The target was a DUF4160 domain-containing protein from Pseudomonadota.

Target sequence: MVTMHRQGAWKIAVYGNEHGIPHFHIEGRDFRASVNIATLELIIGTVSGEILREATVWARQNREALLAKWQELNG

Starting binder sequence: SFKEKMKEFKSMSKKDQRRIFRKYFKEFRRLVKKLSGEKRREAMLMYRSITRMYRKGKPHSDIFFAFYVFMRQIERLLNQ

Folding the sequences together gives this model.
């Protein structure tokens, strides 16, 4: 697991040994969601609309780094 | 590099960019037909998500990036 971004009480992380489409996680104390790197759409899990919006703003600006890390860990 | 490909893509007219997307959609569908089982289901989800981006009028650079990601993923599925 690699933390790509921290903001307040939540973070964006990329995991290795995962299957499926390239994705990242948004994680907080009591929630976790998976988001499509390519489309920035929620795949599964629970996250507030505010946090999802903030995370996808950051992710859109950093999508090449997210994809590169996914490929390093899961390629 | 991807950055060079994106720069070249951004220099095209919107009409030419739409023409490129039609070619990418056609190639994507062709590759999906080569897959079966869970791999095909995964590829179909990718295809539907890009189609949704296009219908919603998402920025063309975002759609281009999505095609880049998903074409590489399909190649991985074909090689498993």
């Amino acid at each position: 697991m690699v933390t790509m971004h921290r903001q307040g009480a939540w973070k964006i992380a990329v995991y290795g040994n995962e299957h499926g489409i390239p994705h990242f996680h948004i994680e907080g104390r009591d929630f976790r969601a998976s988001v499509n790197i390519a489309t920035l759409e929620l795949i599964i899990g629970t996250v507030s609309g505010e946090i999802l919006r903030e995370a996808t703003v950051w992710a859109r600006q950093n999508r090449e780094a997210l994809l590169a890390k996914w490929q390093e860990l899961n390629g | 590099s991807f950055k060079e490909k994106m720069k070249e893509f951004k220099s095209m007219s919107k009409k030419d960019q739409r023409r490129i997307f039609r070619k990418y959609f056609k190639e994507f569908r062709r590759l999906v037909k080569k897959l079966s089982g869970e791999k095909r289901r995964e590829a179909m989800l990718m295809y539907r998500s890009i189609t949704r981006m296009y219908r919603k009028g998402k920025p063309h650079s975002d759609i281009f990036f999505a095609f880049y990601v998903f074409m590489r993923q399909i190649e991985r599925l074909l090689n498993q």

All structures and outcomes below reflect a computational prediction of the interface, and none was measured in a laboratory.

With S61→E in the binder, the complex was predicted to be more stable than with the starting design. S61, in helix 4, had only grazed target R60 and R63, whereas the longer, negatively charged glutamate formed salt bridges with both. This pairing probably outweighed the loss of packing between binder E42 and target G20. The variant became the current lead.

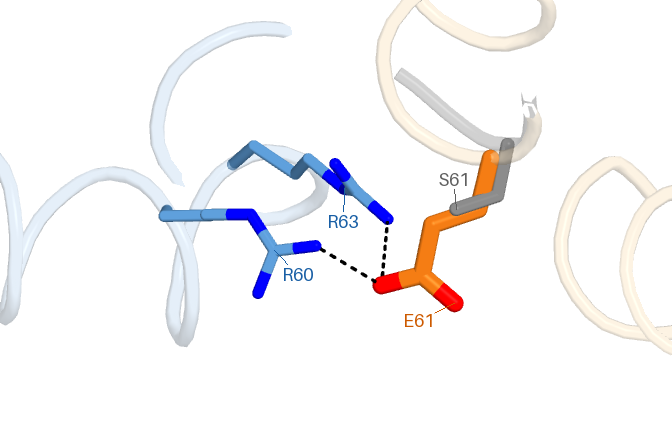
S61→E beside target R60 and R63, with the old side chain in gray, the new one in orange and target residues in blue. These views use one predicted model apiece and draw its polar contacts as dashes; the text goes by what most predictions agree on, which may be fewer bonds.

For R72→Q/R76→K, further along helix 4, predicted binding was higher than for the current lead. Binder R72 had made marginal contact with target Q71, and the glutamine formed a hydrogen bond to it. Binder position 76 stayed peripheral, trading light contact with target W70 and Q71 for light contact with N74. The hydrogen bond offered a plausible explanation, although neither edit was tested alone. Both were carried forward.

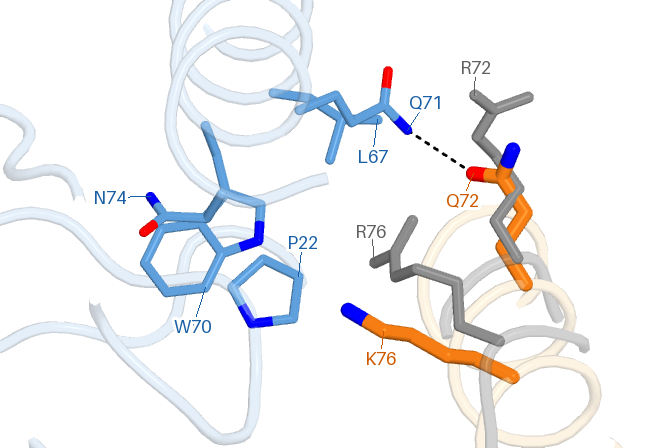
R72→Q/R76→K with target P22, L67, W70, Q71 and N74.

The computed outcome for E61→R/K76→M, relative to the current lead, was a large loss. Arginine at binder position 61 replaced the salt bridges to target R60 and R63 with a nearby positive charge, making repulsion the likely cause. The methionine may have contributed, as it had no stable target contact. Binder Q72 also lost its hydrogen bond to target Q71, while binder Q73 gained packing against target P22. Both edits were dropped.

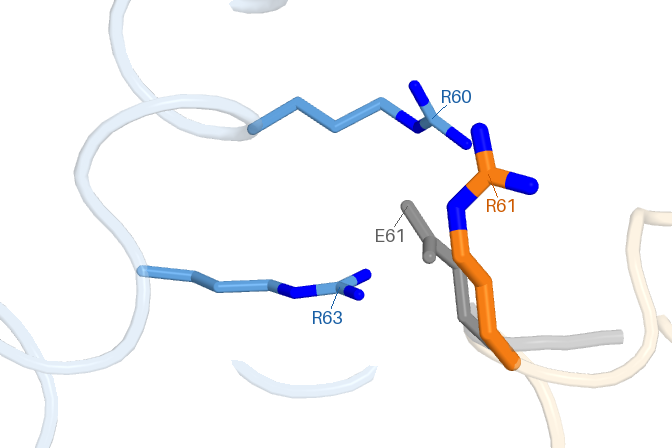
E61→R with target R60 and R63.

The next step, K3→R/T51→K, appeared to do little to predicted binding. In helix 1, the arginine kept the lysine's packing against target E64 and added a salt bridge to it, with no evident benefit. Binder position 51, in helix 3, had no lasting contact with the target as either residue. The current lead was unchanged.

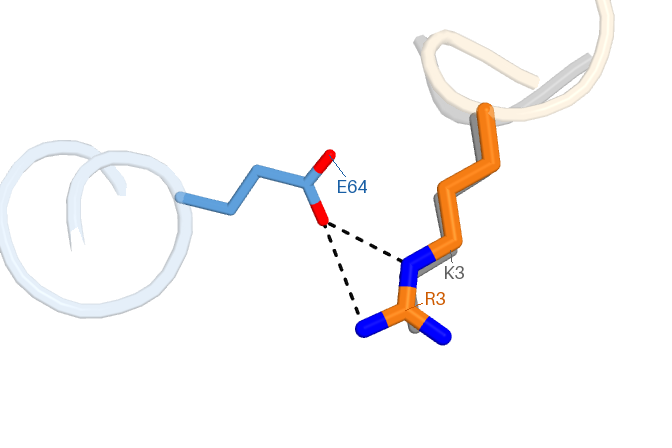
K3→R with target E64.

The modelled effect of Y68→I on binding, judged against the current lead, was a reduction. The helix 4 tyrosine had rested against target L67, and isoleucine made no stable target contact. Hydrophobicity alone therefore seemed insufficient, probably because the shorter, branched side chain lacked the reach of the ring. Y68 was retained.

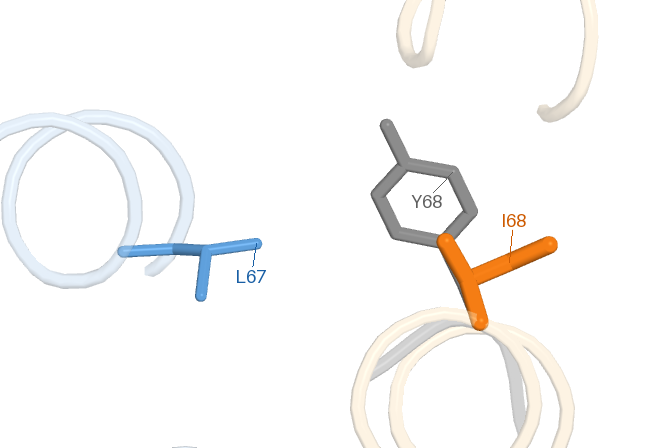
Y68→I with target L67.

Compared with the current lead, the F2→R/M46→L variant ranked lower for predicted binding. Binder F2, in helix 1, had lain against target E64. The arginine formed a salt bridge with that residue, packed against target L67 and hydrogen-bonded to target Q71. In helix 3, leucine preserved the methionine's contact with target I21. Elsewhere, binder F65 gained contact with target E64, and binder Q73 gained contact with target I21 but lost its hydrogen bond to the backbone of target G20. That loss may have outweighed the additions, but the result could not be assigned to either edit. Neither was kept.

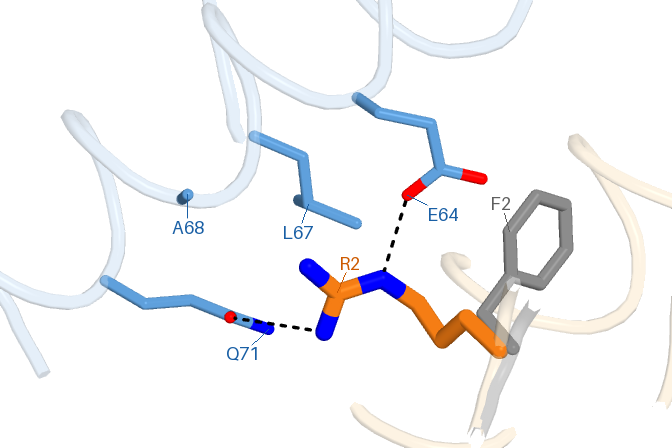
F2→R with target E64, L67, A68 and Q71.

With K3→R alone, the complex was predicted to be about as stable as before. Packing against target E64 gave way to a salt bridge with the same residue. Both side chains are long and positively charged, and they seemed to suit this acidic neighbor similarly. The lysine stayed.

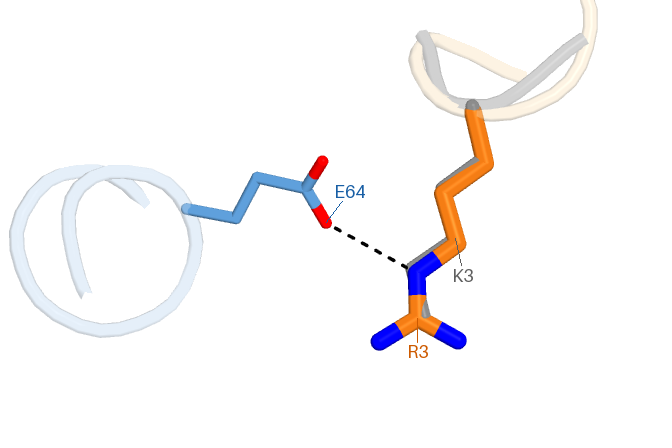
K3→R beside target E64.

For F65→Y/V69→Y, predicted binding was far lower than for the current lead. These helix 4 residues had covered a largely nonpolar patch, with F65 against target I37, A38, R63 and L67, and V69 against target P22, A38 and L67. The variant could not be placed reliably on the target, so its contacts could not be interpreted. A buried hydroxyl at position 65 or excess bulk at position 69 could have disrupted the fit. Both edits were discarded.

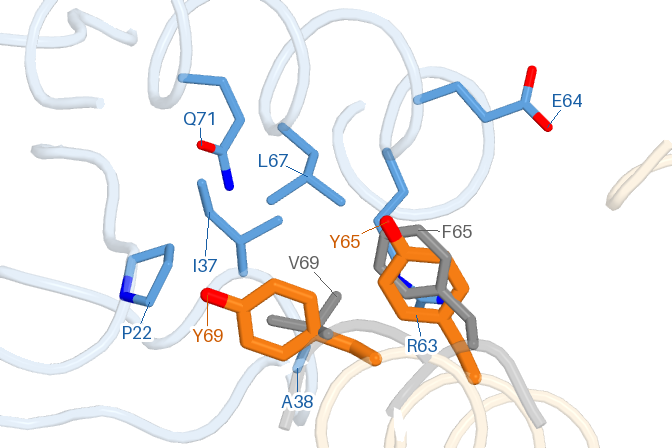
F65→Y/V69→Y with target P22, I37, A38, R63, E64, L67 and Q71.

The computed outcome for L45→F/F70→Y, relative to the current lead, was essentially no change. In helix 3, phenylalanine reached target I21, where the leucine had lacked a stable contact, and binder E42 also gained packing against I21. In helix 4, tyrosine kept the contacts of F70 with target A38 and T39 and added a hydrogen bond to target N36. The contacts did not explain the absence of a gain, and the edits were not adopted.

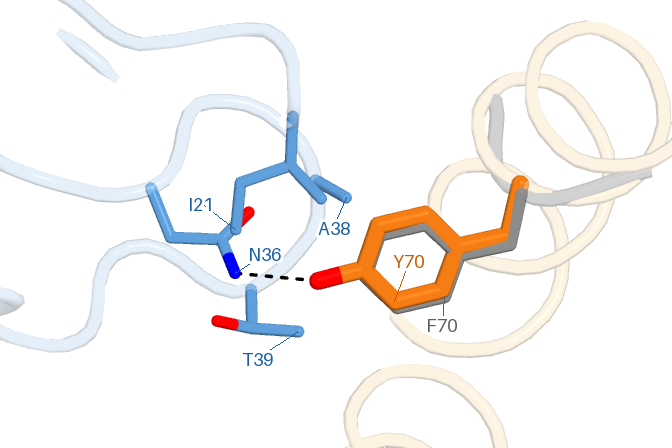
F70→Y with target I21, N36, A38 and T39.

The K3→E/A66→L step appeared to hurt predicted binding severely. Binder E3 still packed against target E64 but brought like charges together. In helix 4, A66 had sat against target A38, and the larger leucine contacted T39 as well, while binder M53 gained contact with target E41. Charge repulsion, crowding at a site suited to alanine, or both could have been responsible. The current lead was retained.

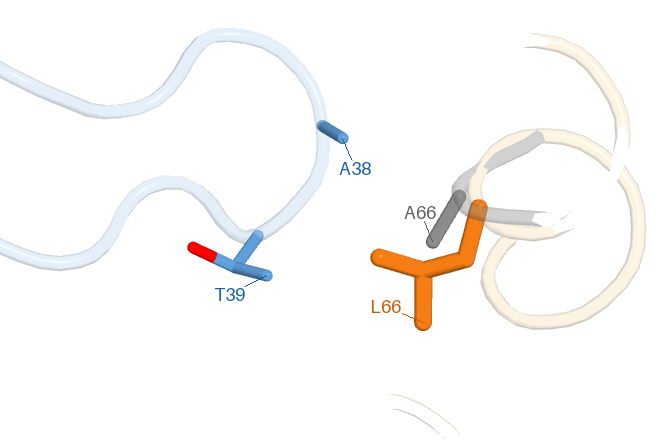
A66→L with target A38 and T39.

The modelled effect of S49→G on binding, judged against the current lead, was an improvement. This helix 3 position only brushed target T39 and E41, both before and after the edit. The new contacts arose elsewhere, with binder E42 packing against target G20 and I21, and binder Q73 against target P22. Removing the serine side chain may have let the helices settle more closely onto that target loop. The edit was carried forward.

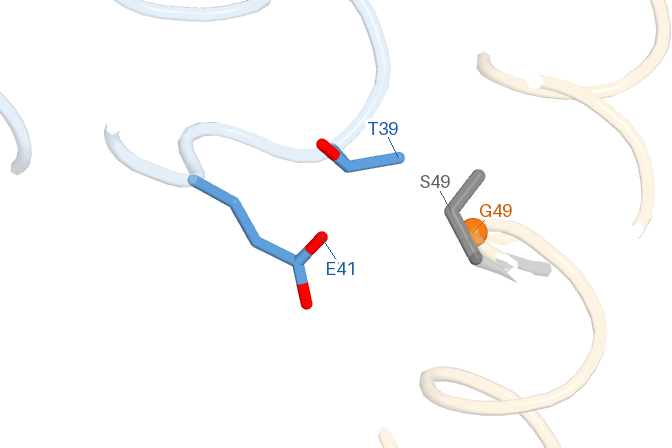
S49→G with target T39 and E41.

Compared with the current lead, the L45→Y/F70→N variant ranked higher for predicted binding. Tyrosine packed against target I21, which the leucine had scarcely reached. Asparagine gave up the packing of binder F70 against target I21, A38 and T39, keeping only a faint contact with A38. The ring at position 45 may have taken over the covering of I21, but the contacts did not fully explain a net gain. The earlier L45→F/F70→Y had also placed a ring there without benefit, so the result may have depended on the particular pair or on binder G49. Both edits entered the current lead.

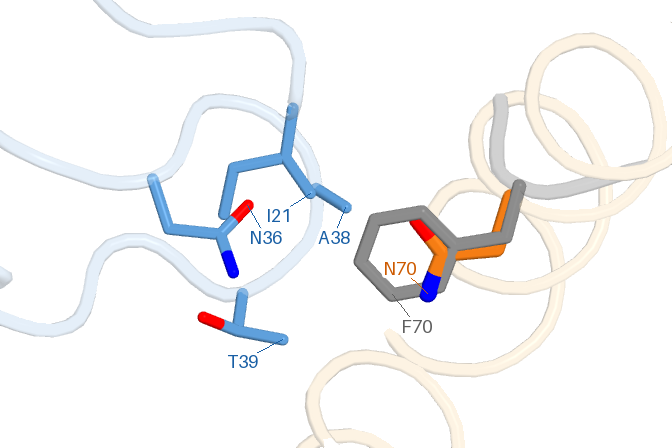
F70→N with target I21, N36, A38 and T39.

With F2→V/T51→K, the complex was predicted to be about as stable as that of the current lead. Valine maintained packing against target E64, suggesting that this contact did not require an aromatic ring. Binder position 51 again made no persistent target contact. Neither edit was kept.

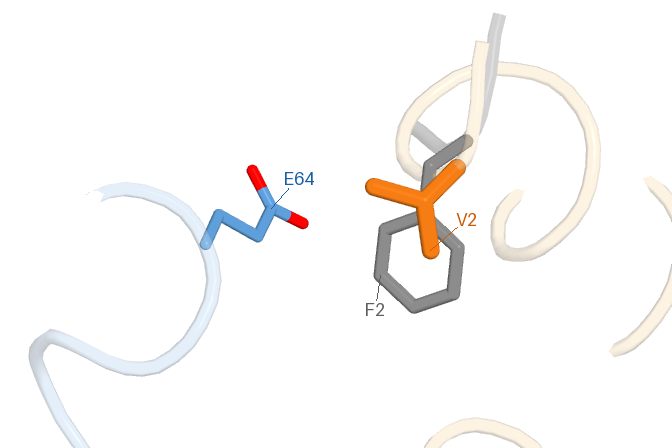
F2→V with target E64.

For K3→R, now made on the updated lead, predicted binding held steady. Binder K3 by this point both packed against target E64 and formed a salt bridge with it, and arginine kept only the salt bridge. The two basic residues again seemed interchangeable, and lysine remained.

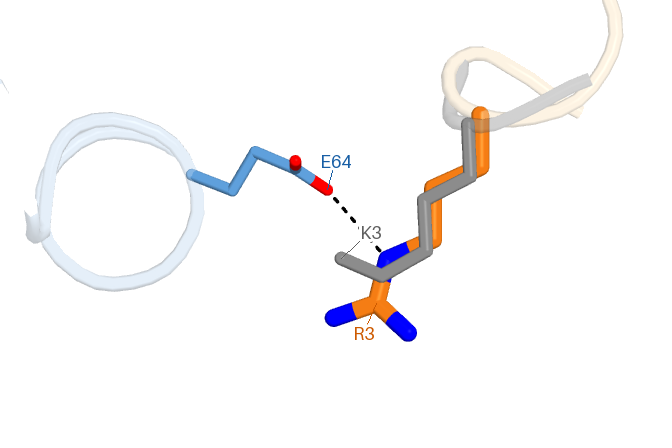
K3→R next to target E64.

The computed outcome for E42→Q, relative to the current lead, was neither a clear gain nor a clear loss. Glutamate and glutamine at this helix 3 position both packed against target G20 and I21. Since those residues are uncharged, the contact probably depended more on side-chain shape than on charge. The edit was not adopted.

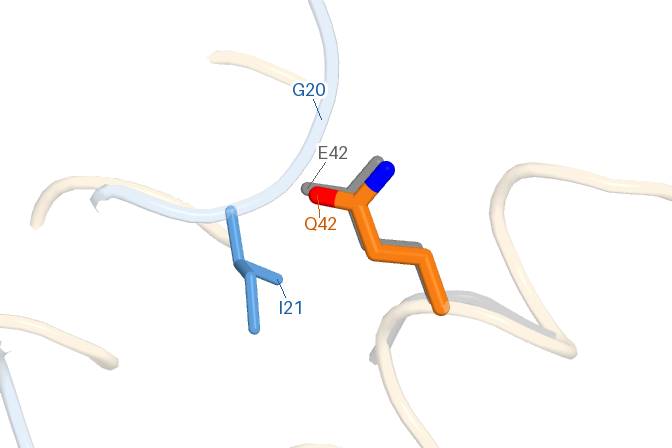
E42→Q with target G20 and I21.

The F64→Q edit appeared to leave predicted binding much as it was. Although it lay in helix 4 next to binder F65, neither side chain engaged the target consistently, which probably explained why a polar residue could replace an aromatic one. The current lead was unchanged.

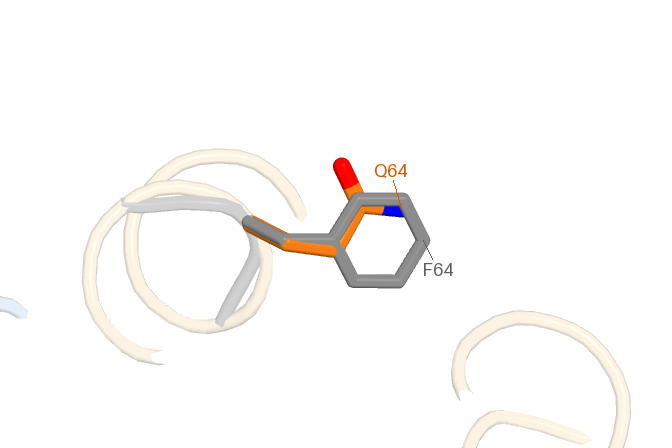
F64→Q, with no target residue close enough to be drawn.

The best design overall carried L45→Y/S49→G/S61→E/F70→N/R72→Q/R76→K. It ranked far above the starting design for predicted binding, and its interface was modelled with confidence.

Final binder sequence: SFKEKMKEFKSMSKKDQRRIFRKYFKEFRRLVKKLSGEKRREAMYMYRGITRMYRKGKPHEDIFFAFYVNMQQIEKLLNQ

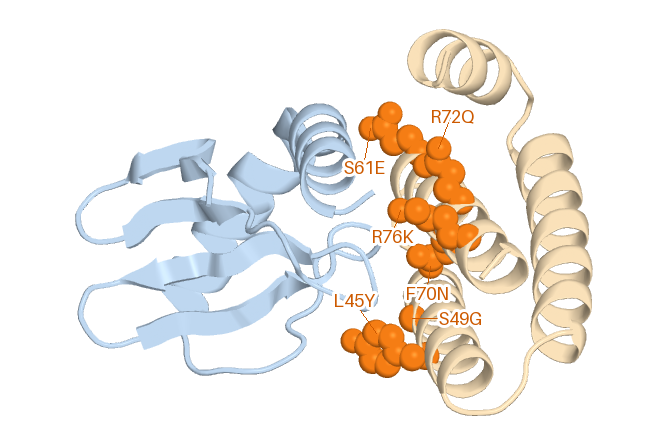
The whole final complex, with the target in pale blue, the binder in pale orange and side chains that differ from the start as orange spheres.

Overall, the predictions favored a nonpolar face on binder helix 4, with F65, A66, Y68 and V69 covering target P22, I37, A38 and L67. At one end, they favored acidic binder residues near target R60 and R63. D62 formed salt bridges there, and E61 helped when introduced, although its own bridges were not among the final contacts. At the other end, neutral amides supplied hydrogen bonds, from binder Q72 to target Q71 and from binder Q73 to the backbone of target G20.

On helix 3, the favored design placed binder E42, Y45 and M46 against target I21, binder M53 against target T39, and the basic binder R52 opposite target E41. Glycine was preferred to serine at binder position 49, and Y45 was favored together with N70. On helix 1, phenylalanine or valine at position 2 and lysine or arginine at position 3 suited target E64. Binder positions 42, 51 and 64 tolerated the edits tried.

The predictions disfavored replacing the ring of binder Y68 with isoleucine. On the evidence of paired edits only, they also disfavored positive charge beside target R60 and R63, negative charge beside target E64, larger side chains at binder positions 65, 66 and 69, and F2→R/M46→L, which added contacts but lost the backbone hydrogen bond to target G20.